Interviewer: The target is the leucine-responsive regulatory protein: MEKFDRYDRILLETLQSKGRVSNVELSERVNLSPPQCYRRVQRLEQEGVIRGYAALVDAAALGLGVTAFVNLNIAREQFKQVRELEQAIRQFPEILECYTISGDFDYLLKVVATDLKSLSSFLTDRLMQVPGVAGVRSMVCLEEIKPASPLPLPD

The starting minibinder is: SELRVRARYDPERDSIEIELRRGGKTREIILKGRIPRELKRQAFDLIDELMEEARENARRRARQ

Predicted starting complex, target first:
């Protein structure tokens, strides 16, 4: 069942690309009164469709010069330690994203570091020291061709 | 524990692979493709540092 009308779709498109847009501009784009526009945005937030708002920050400006995608395997007999592993992953600020995946590895991580030396140190001295971690293979990003993009609104 | 480092550079494919083994665990760092000059410099510096660490590890273990 389609849960979003055309007004909801315009709001979601706009807010994903212009997080600091004024209420006036939103209402003009969607062609609704400001109170109607506000109520729709509030509903989308309360329903969890809009998960929040955040600034997009340039990693290079922060001195984070290396991004890598990291494949991680756990030891097969260590399923009790999976909860502890996943909790440890949540605590590392260097790990931006973590997914369980299909294929030859158990997890895929997105990791940032200042340089290759700090990436190496993080993988060896911290991540691999977590109980249950058996192996780590990192693939360093060389050039960002397309940054993270707004979610498309399916028909 | 024994620290072993293995590095491979393939100039034809512009590929650098760095493997570190310690305590039965393996960690790899892979740069493959058109590697930017600064990252290539960092990779070779890292290889030099890891190789020296492995040699020092071997010397300490040999004194036991």
């Amino acid at each position: 069942m389609e849960k979003f009308d055309r007004y909801d779709r315009i709001l979601l498109e706009t807010l994903q690309s212009k997080g600091r847009v004024s209420n006036v501009e939103l209402s003009e784009r969607v062609n609704l009164s400001p109170p109607q526009c506000y109520r729709r945005v509030q509903r989308l937030e309360q329903e969890g469709v809009i998960r929040g708002y955040a600034a997009l920050v340039d990693a290079a400006a922060l001195g984070l010069g290396v991004t890598a995608f990291v494949n991680l395997n756990i030891a097969r007999e260590q399923f009790k330690q999976v909860r502890e592993l996943e909790q440890a992953i949540r605590q590392f600020p260097e790990i931006l994203e973590c997914y369980t995946i299909s294929g030859d590895f158990d997890y895929l991580l997105k990791v940032v570091a200042t340089d290759l030396k700090s990436l190496s140190s993080f993988l060896t001295d911290r991540l691999m020291q977590v109980p249950g971690v058996a192996g780590v293979r990192s693939m360093v990003c060389l050039e960002e061709i397309k940054p993270a993009s707004p979610l498309p609104l399916p028909d | 524990s024994e620290l072993r480092v293995r590095a491979r550079y393939d100039p034809e494919r512009d590929s650098i692979e760095i493997e570190l083994r310690r305590g039965g665990k393996t960690r790899e760092i892979i740069l493959k493709g058109r590697i930017p000059r600064e990252l290539k410099r960092q990779a070779f510096d890292l290889i030099d540092e890891l190789m020296e660490e492995a040699r020092e590890n071997a010397r300490r273990r040999a004194r036991q």

Designer: All structures and outcomes here come from calculation, not from experimental measurement.

Interviewer: The first candidate gives the binder isoleucine in place of Leu20, histidine in place of Lys32 and asparagine in place of Ile35. What happens?

Designer: Computed binding drops sharply, with no reliable bound arrangement. Leu20, on the binder's second strand, rests against the target's Thr124. Lys32 on the third strand grazes the target's Leu142, and Ile35 in the following loop leans on it. Losing that nonpolar loop contact may matter, but the effects cannot be separated.

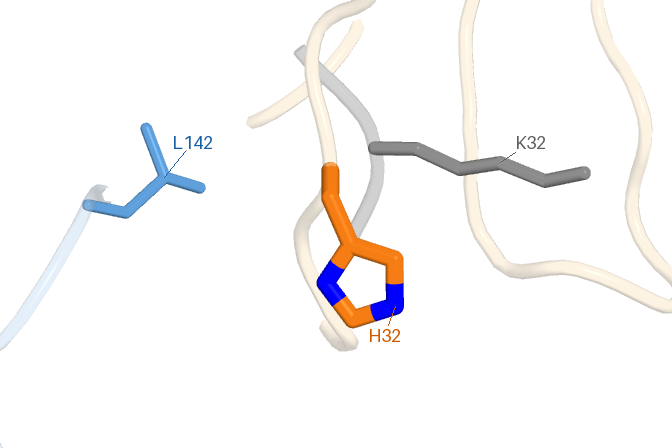
Histidine in place of Lys32 near Leu142, with the old side chain gray, the new one orange and target residues blue. Here and below, any dashes link polar atoms that lie close in one sampled model; the description keeps to bonds found in a majority of the models.

Interviewer: What about serine in place of Leu39?

Designer: It is predicted to be very damaging. Leu39, on the binder's helix, nestles against the target's Leu116 and Leu142. Small, polar serine probably cannot cover those greasy side chains, and no convincing complex emerges.

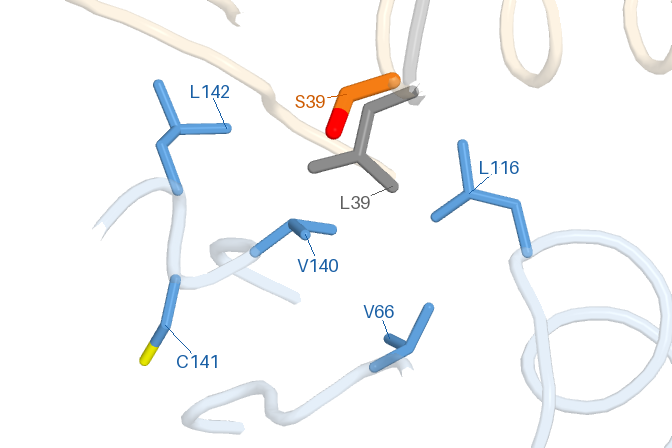
Serine in place of Leu39, with target Val66, Leu116, Val140, Cys141 and Leu142.

Interviewer: And arginine in place of Leu20?

Designer: Predicted affinity rises, and this becomes the current lead. Arginine's long stem meets the target's Thr124, as leucine does. Its charged tip may suit a partly polar spot, but the unchanged contact does not explain the gain.

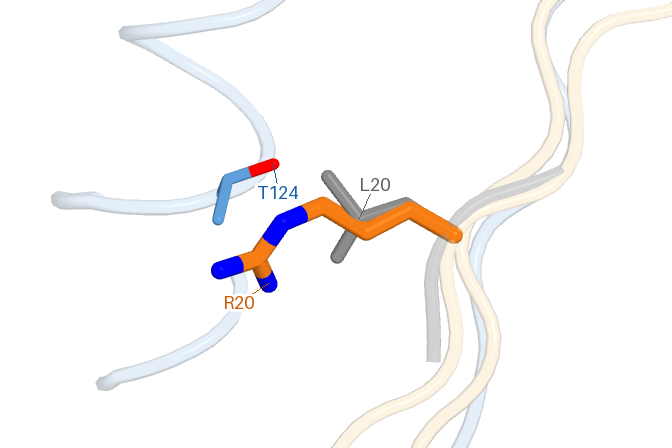
Arginine in place of Leu20, with target Thr124.

Interviewer: How does tryptophan in place of Arg34 fare?

Designer: The calculation disfavors it. Either side chain at this loop position only brushes the target's Leu142, so the large ring adds no real contact. Why it does worse is unclear.

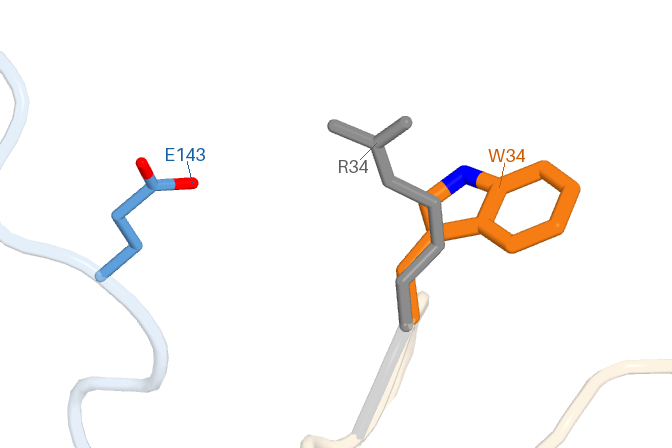
Tryptophan in place of Arg34, with target Glu143.

Interviewer: Suppose we put aspartate in place of Glu28 and histidine in place of Leu46.

Designer: Computed binding goes down. The binder's third strand pairs with a target strand, and Asp28 keeps the backbone hydrogen bonds to Val136 and Ser138 there, but this shorter acid loses the salt bridge to Arg137. On the binder's helix, His46 gives up the target's Leu116, touching Lys117 and hydrogen bonding to Ser120. Binder Leu31 also leaves target Leu142. Thinner nonpolar contact is one plausible cause.

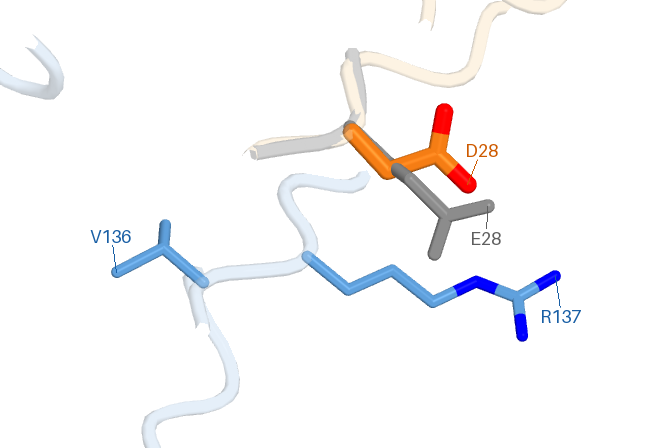
Aspartate in place of Glu28, with target Val136 and Arg137.

Interviewer: Take isoleucine in place of Arg27, tyrosine in place of Glu28 and leucine in place of Pro36.

Designer: That candidate is predicted to bind far worse, and its placement is uncertain. In the current lead, Arg27 lies against the target's Leu123, Met128 and Val136 and hydrogen bonds to Ser120 and Thr124. Glu28 pairs with the target strand, and Pro36 in the loop meets target Leu142. Any of these changes could be responsible.

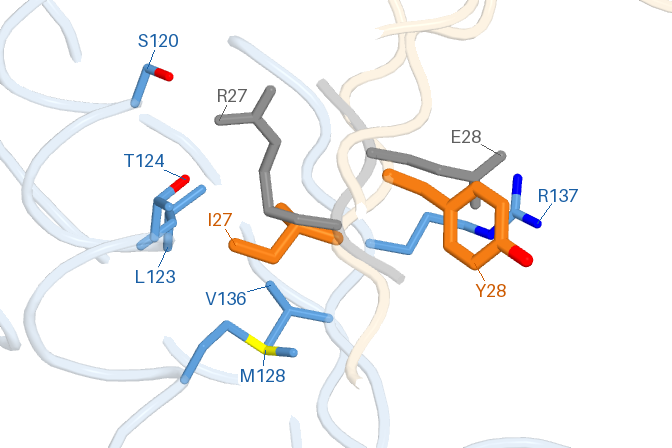
Isoleucine in place of Arg27 and tyrosine in place of Glu28, with target Ser120, Leu123, Thr124, Met128, Val136 and Arg137.

Interviewer: What comes of arginine in place of Lys25 with alanine in place of Leu39?

Designer: Predicted affinity falls. Lys25, on the third strand, hydrogen bonds to the target backbone at Met128 and Val133, whereas arginine keeps only the bond to Met128. Ala39 scarcely reaches target Leu116 and loses Leu142. That echoes the serine result, though either substitution could contribute.

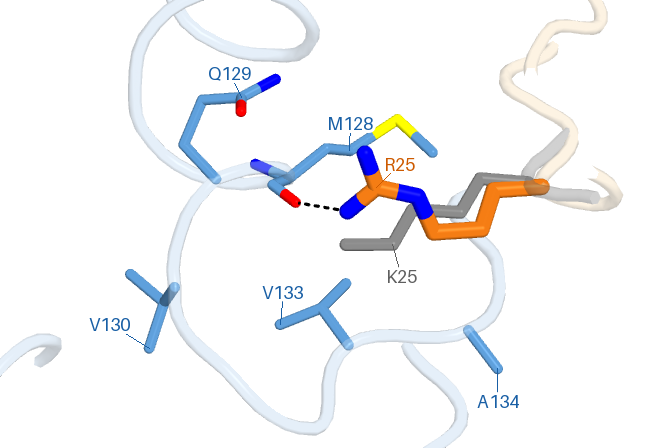
Arginine in place of Lys25, with target Met128, Gln129, Val130, Val133 and Ala134.

Interviewer: And methionine in place of Arg27 with isoleucine in place of Glu28?

Designer: The calculation favors the pair, and both carry forward into the current lead. Met27 gives up arginine's hydrogen bonds but settles against the target's Leu123, Thr124, Met128 and Val136, a largely nonpolar patch that plausibly suits a flexible, uncharged chain. Ile28 keeps the backbone pairing and touches target Arg137 without a salt bridge. Neither substitution can claim the gain alone.

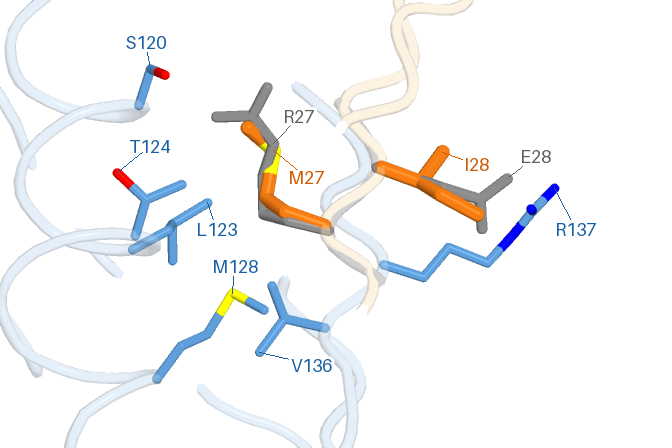
Methionine in place of Arg27 and isoleucine in place of Glu28, with target Ser120, Leu123, Thr124, Met128, Val136 and Arg137.

Interviewer: Consider valine in place of Ile28, leucine in place of Ile29 and proline in place of Ile30.

Designer: Computed binding goes down steeply. Val28 preserves the old contacts, but Leu29 only skims the target's Ser120, where isoleucine sits snugly. Proline lacks an amide hydrogen, and Pro30 loses the backbone bonds to target Ser138 and Val140, making broken strand pairing a likely cause. Other contacts shift too, and a new salt bridge from binder Arg22 to target Asp125 does not compensate.

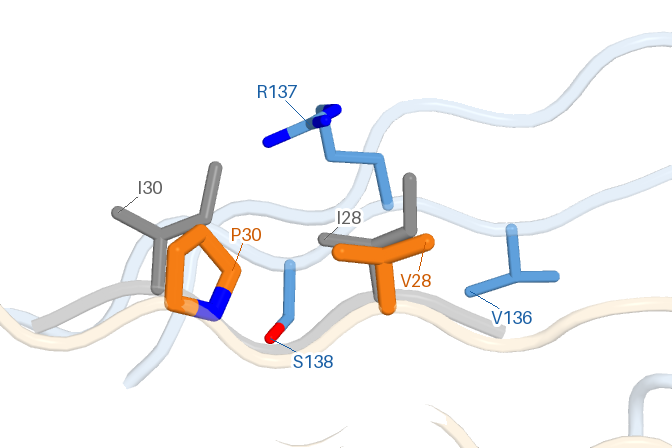
Valine in place of Ile28 and proline in place of Ile30, with target Val136, Arg137 and Ser138.

Interviewer: What does methionine in place of Lys25 do?

Designer: It is predicted to bind worse. Methionine touches the target's Met128 but cannot replace lysine's hydrogen bonds to the backbone of Met128 and Val133. Binder Thr26 also loses its pairing with target Ala134. Lysine's amino group seems to secure this end of the strand.

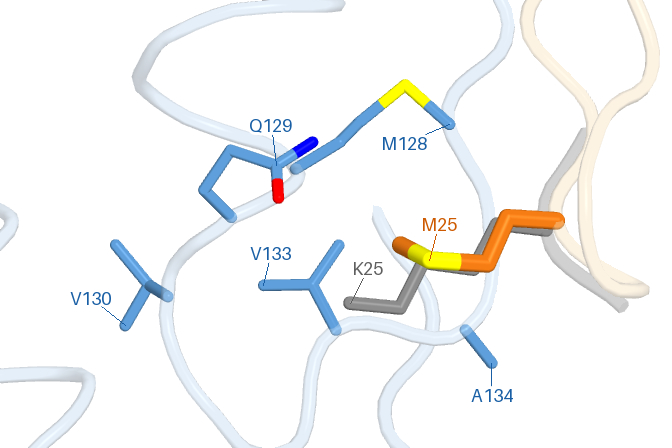
Methionine in place of Lys25, with target Met128, Gln129, Val130, Val133 and Ala134.

Interviewer: How about arginine in place of Met27 and leucine in place of Ile28?

Designer: This is disfavored by the calculation. Arg27 regains hydrogen bonds to the target's Ser120 and Thr124, and Leu28 stays paired, but binder Thr26 loses its backbone bond to target Ala134. That fits a preference for methionine at 27 without isolating it.

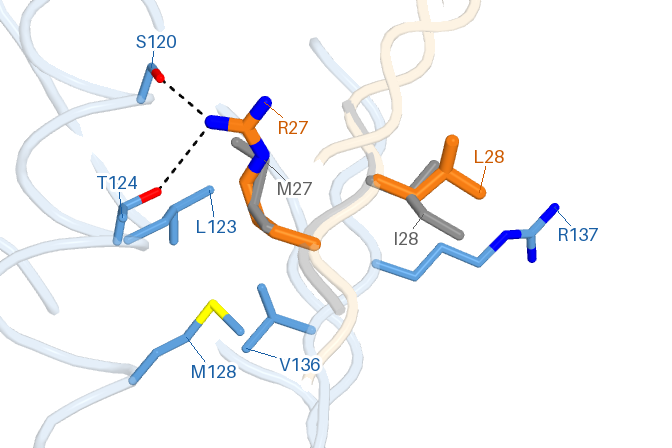
Arginine in place of Met27 and leucine in place of Ile28, with target Ser120, Leu123, Thr124, Met128, Val136 and Arg137.

Interviewer: Now glutamine in place of Arg20, phenylalanine in place of Arg34 and leucine in place of Gln42?

Designer: Predicted affinity plunges, leaving no trustworthy model of the complex. Arg20 touches the target's Thr124, while Arg34 is peripheral. Gln42, on the binder's helix, lies against target Asp115 and Leu116 and hydrogen bonds to the Leu116 backbone. Leucine's side chain cannot make that bond, which may be part of the loss.

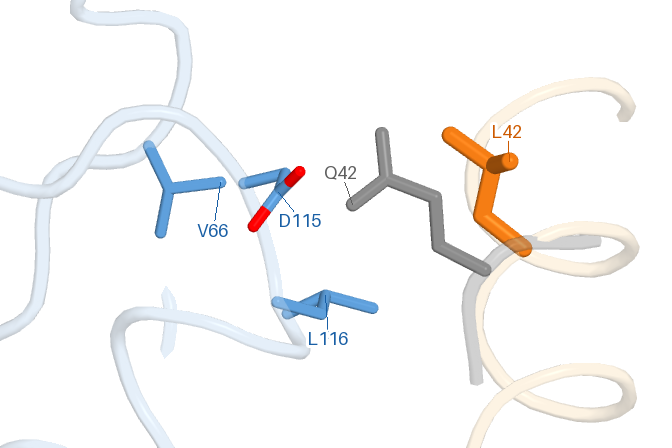
Leucine in place of Gln42, with target Val66, Asp115 and Leu116.

Interviewer: What about threonine in place of Arg4, glutamate in place of Ile28 and lysine in place of Arg34?

Designer: Together they are predicted to be advantageous, and all three enter the current lead. Position 4, on the first strand, has no lasting target contact, and Lys34 grazes target Leu142 just as arginine does. Glu28 keeps the same pairing and touches target Arg137. The charges are complementary, but no salt bridge appears, so the contacts leave the gain unexplained.

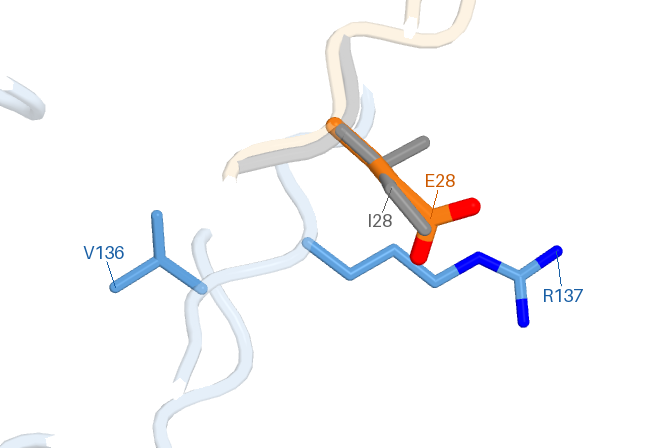
Glutamate in place of Ile28, with target Val136 and Arg137.

Interviewer: Take glutamine in place of Met27, glutamate in place of Leu31 and tyrosine in place of Glu49.

Designer: The calculation strongly disfavors them and finds no dependable binding position. Met27 covers the patch around target Leu123, and Leu31, on the same strand, meets the target's Leu116, Val140 and Leu142. Polar replacements probably suit those surfaces poorly. Tyrosine also cannot make the salt bridge from Glu49, on the binder's helix, to target Lys117.

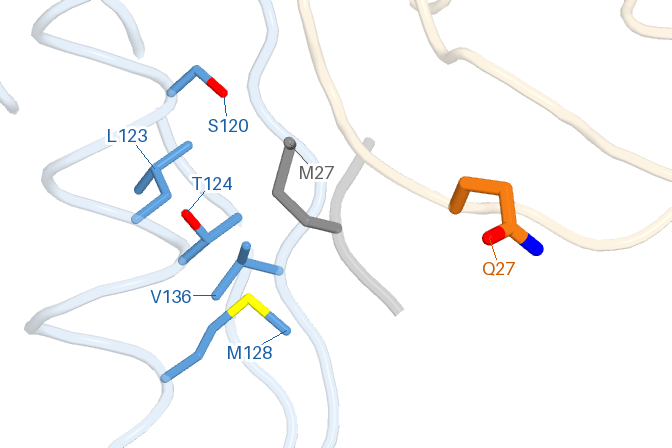
Glutamine in place of Met27, laid onto the earlier design's pose, with target Ser120, Leu123, Thr124, Met128 and Val136.

Interviewer: And isoleucine in place of Leu46 with proline in place of Leu50?

Designer: Computed binding goes down a long way, without a credible complex. Leu46 rests on the target's Leu116 and Ser120, while Leu50 hardly reaches Ser120. Proline may disrupt the binder's helix, though branched isoleucine could also fit poorly.

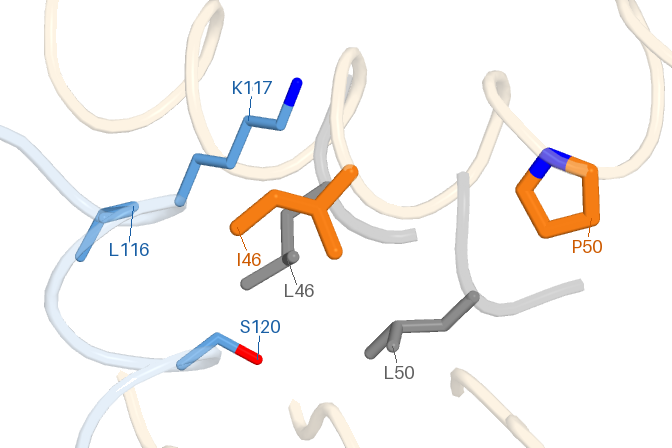
Isoleucine in place of Leu46 and proline in place of Leu50, with target Leu116, Lys117 and Ser120.

Interviewer: What happens with valine in place of Gln42?

Designer: Predicted affinity falls sharply. Valine loses the contact with target Asp115 and the hydrogen bond to the Leu116 backbone, only brushing that leucine. Binder Leu39 loses hold of it too. Glutamine's reach and polar tip both appear to matter.

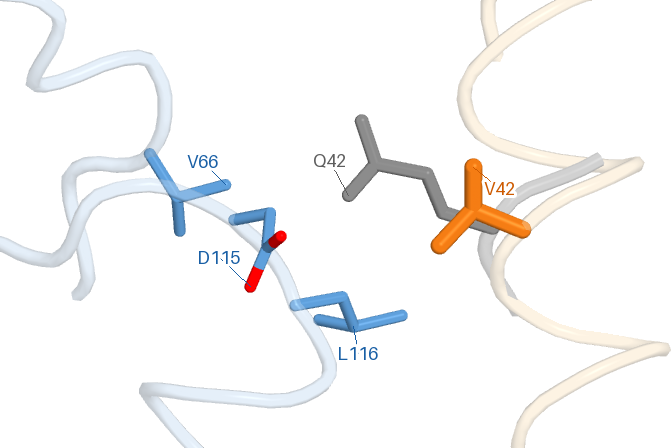
Valine in place of Gln42, with target Val66, Asp115 and Leu116.

Interviewer: And leucine in place of Ile30?

Designer: It is predicted to be tolerated, with essentially no change, so the current lead keeps isoleucine. Both touch the target's Arg137 and maintain backbone bonds to Ser138 and Val140. Pairing seems to count for more here than exact side-chain shape.

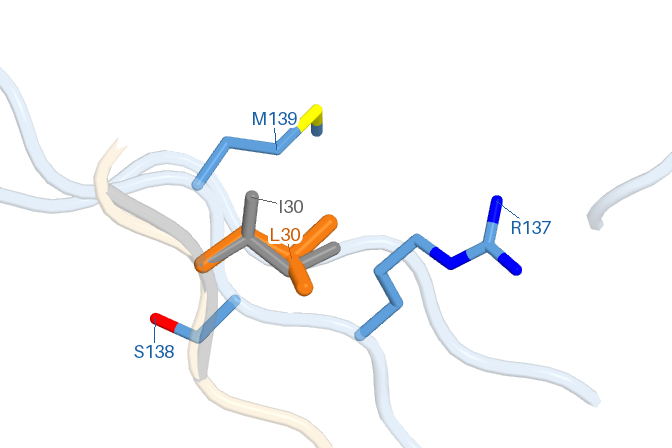
Leucine in place of Ile30, with target Arg137, Ser138 and Met139.

Interviewer: How do proline in place of Glu28 and arginine in place of Lys34 fare?

Designer: They are predicted to bind much worse, with no reliable placement. Arginine at the peripheral position 34 appears in earlier leads, so suspicion falls on proline, which cannot donate the backbone hydrogen bond that Glu28 uses in pairing with the target's Val136 and Ser138.

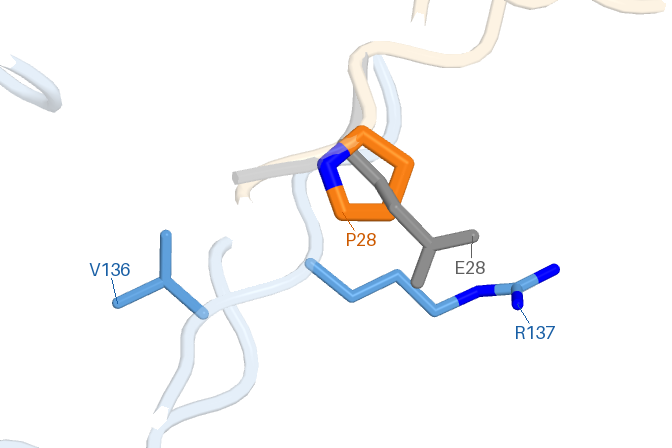
Proline in place of Glu28, with target Val136 and Arg137.

Interviewer: What about lysine in place of Ala43?

Designer: It is predicted to be severely damaging, and no convincing complex forms. Ala43, on the binder's helix, lightly touches the target's Leu116. A long, charged side chain may crowd that nonpolar spot or disturb the binder's own core.

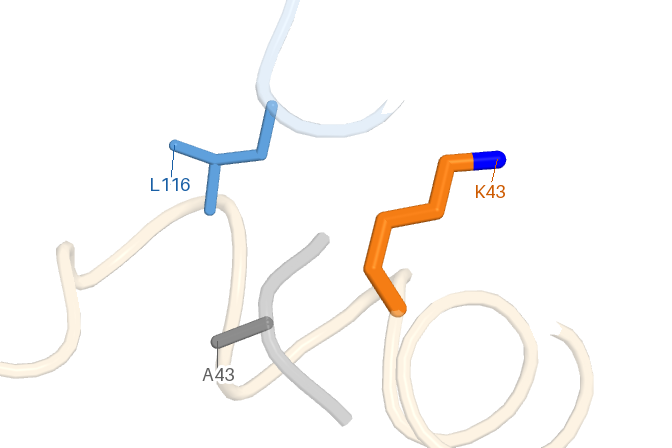
Lysine in place of Ala43, laid onto the earlier design's pose, with target Leu116.

Interviewer: Which design comes out best overall?

Designer: The current lead, with threonine in place of Arg4, arginine in place of Leu20, methionine in place of Arg27 and lysine in place of Arg34. It is predicted to bind far better than the start, with a confidently modelled interface.

Its sequence is: SELTVRARYDPERDSIEIERRRGGKTMEIILKGKIPRELKRQAFDLIDELMEEARENARRRARQ

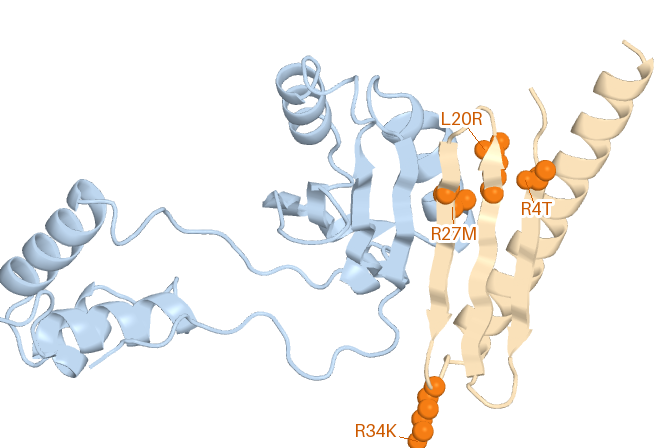
The whole final complex, with the target pale blue, the binder pale orange and side chains that differ from the start as orange spheres.

Interviewer: So what does this target want from a binder?

Designer: The predictions favor an unbroken strand, with binder positions 26, 28 and 30 pairing along the target from Ala134 to Val140. Glutamate or isoleucine can serve at 28, and isoleucine or leucine at 30. They favor nonpolar cover too: Met27 on the patch around target Leu123 and Met128, Ile29 by target Ser120, and Leu31, Pro36, Leu39 and Leu46 across target Leu116 and Leu142.

For polar side chains, the predictions favor Lys25 and Gln42 reaching the target's backbone and Arg20 beside its Thr124, while Glu49 retains a salt bridge to its Lys117. They disfavor proline in the pairing strand or the helix, small residues at 39, nonpolar replacements at 25 or 42, tryptophan at 34 and lysine at 43.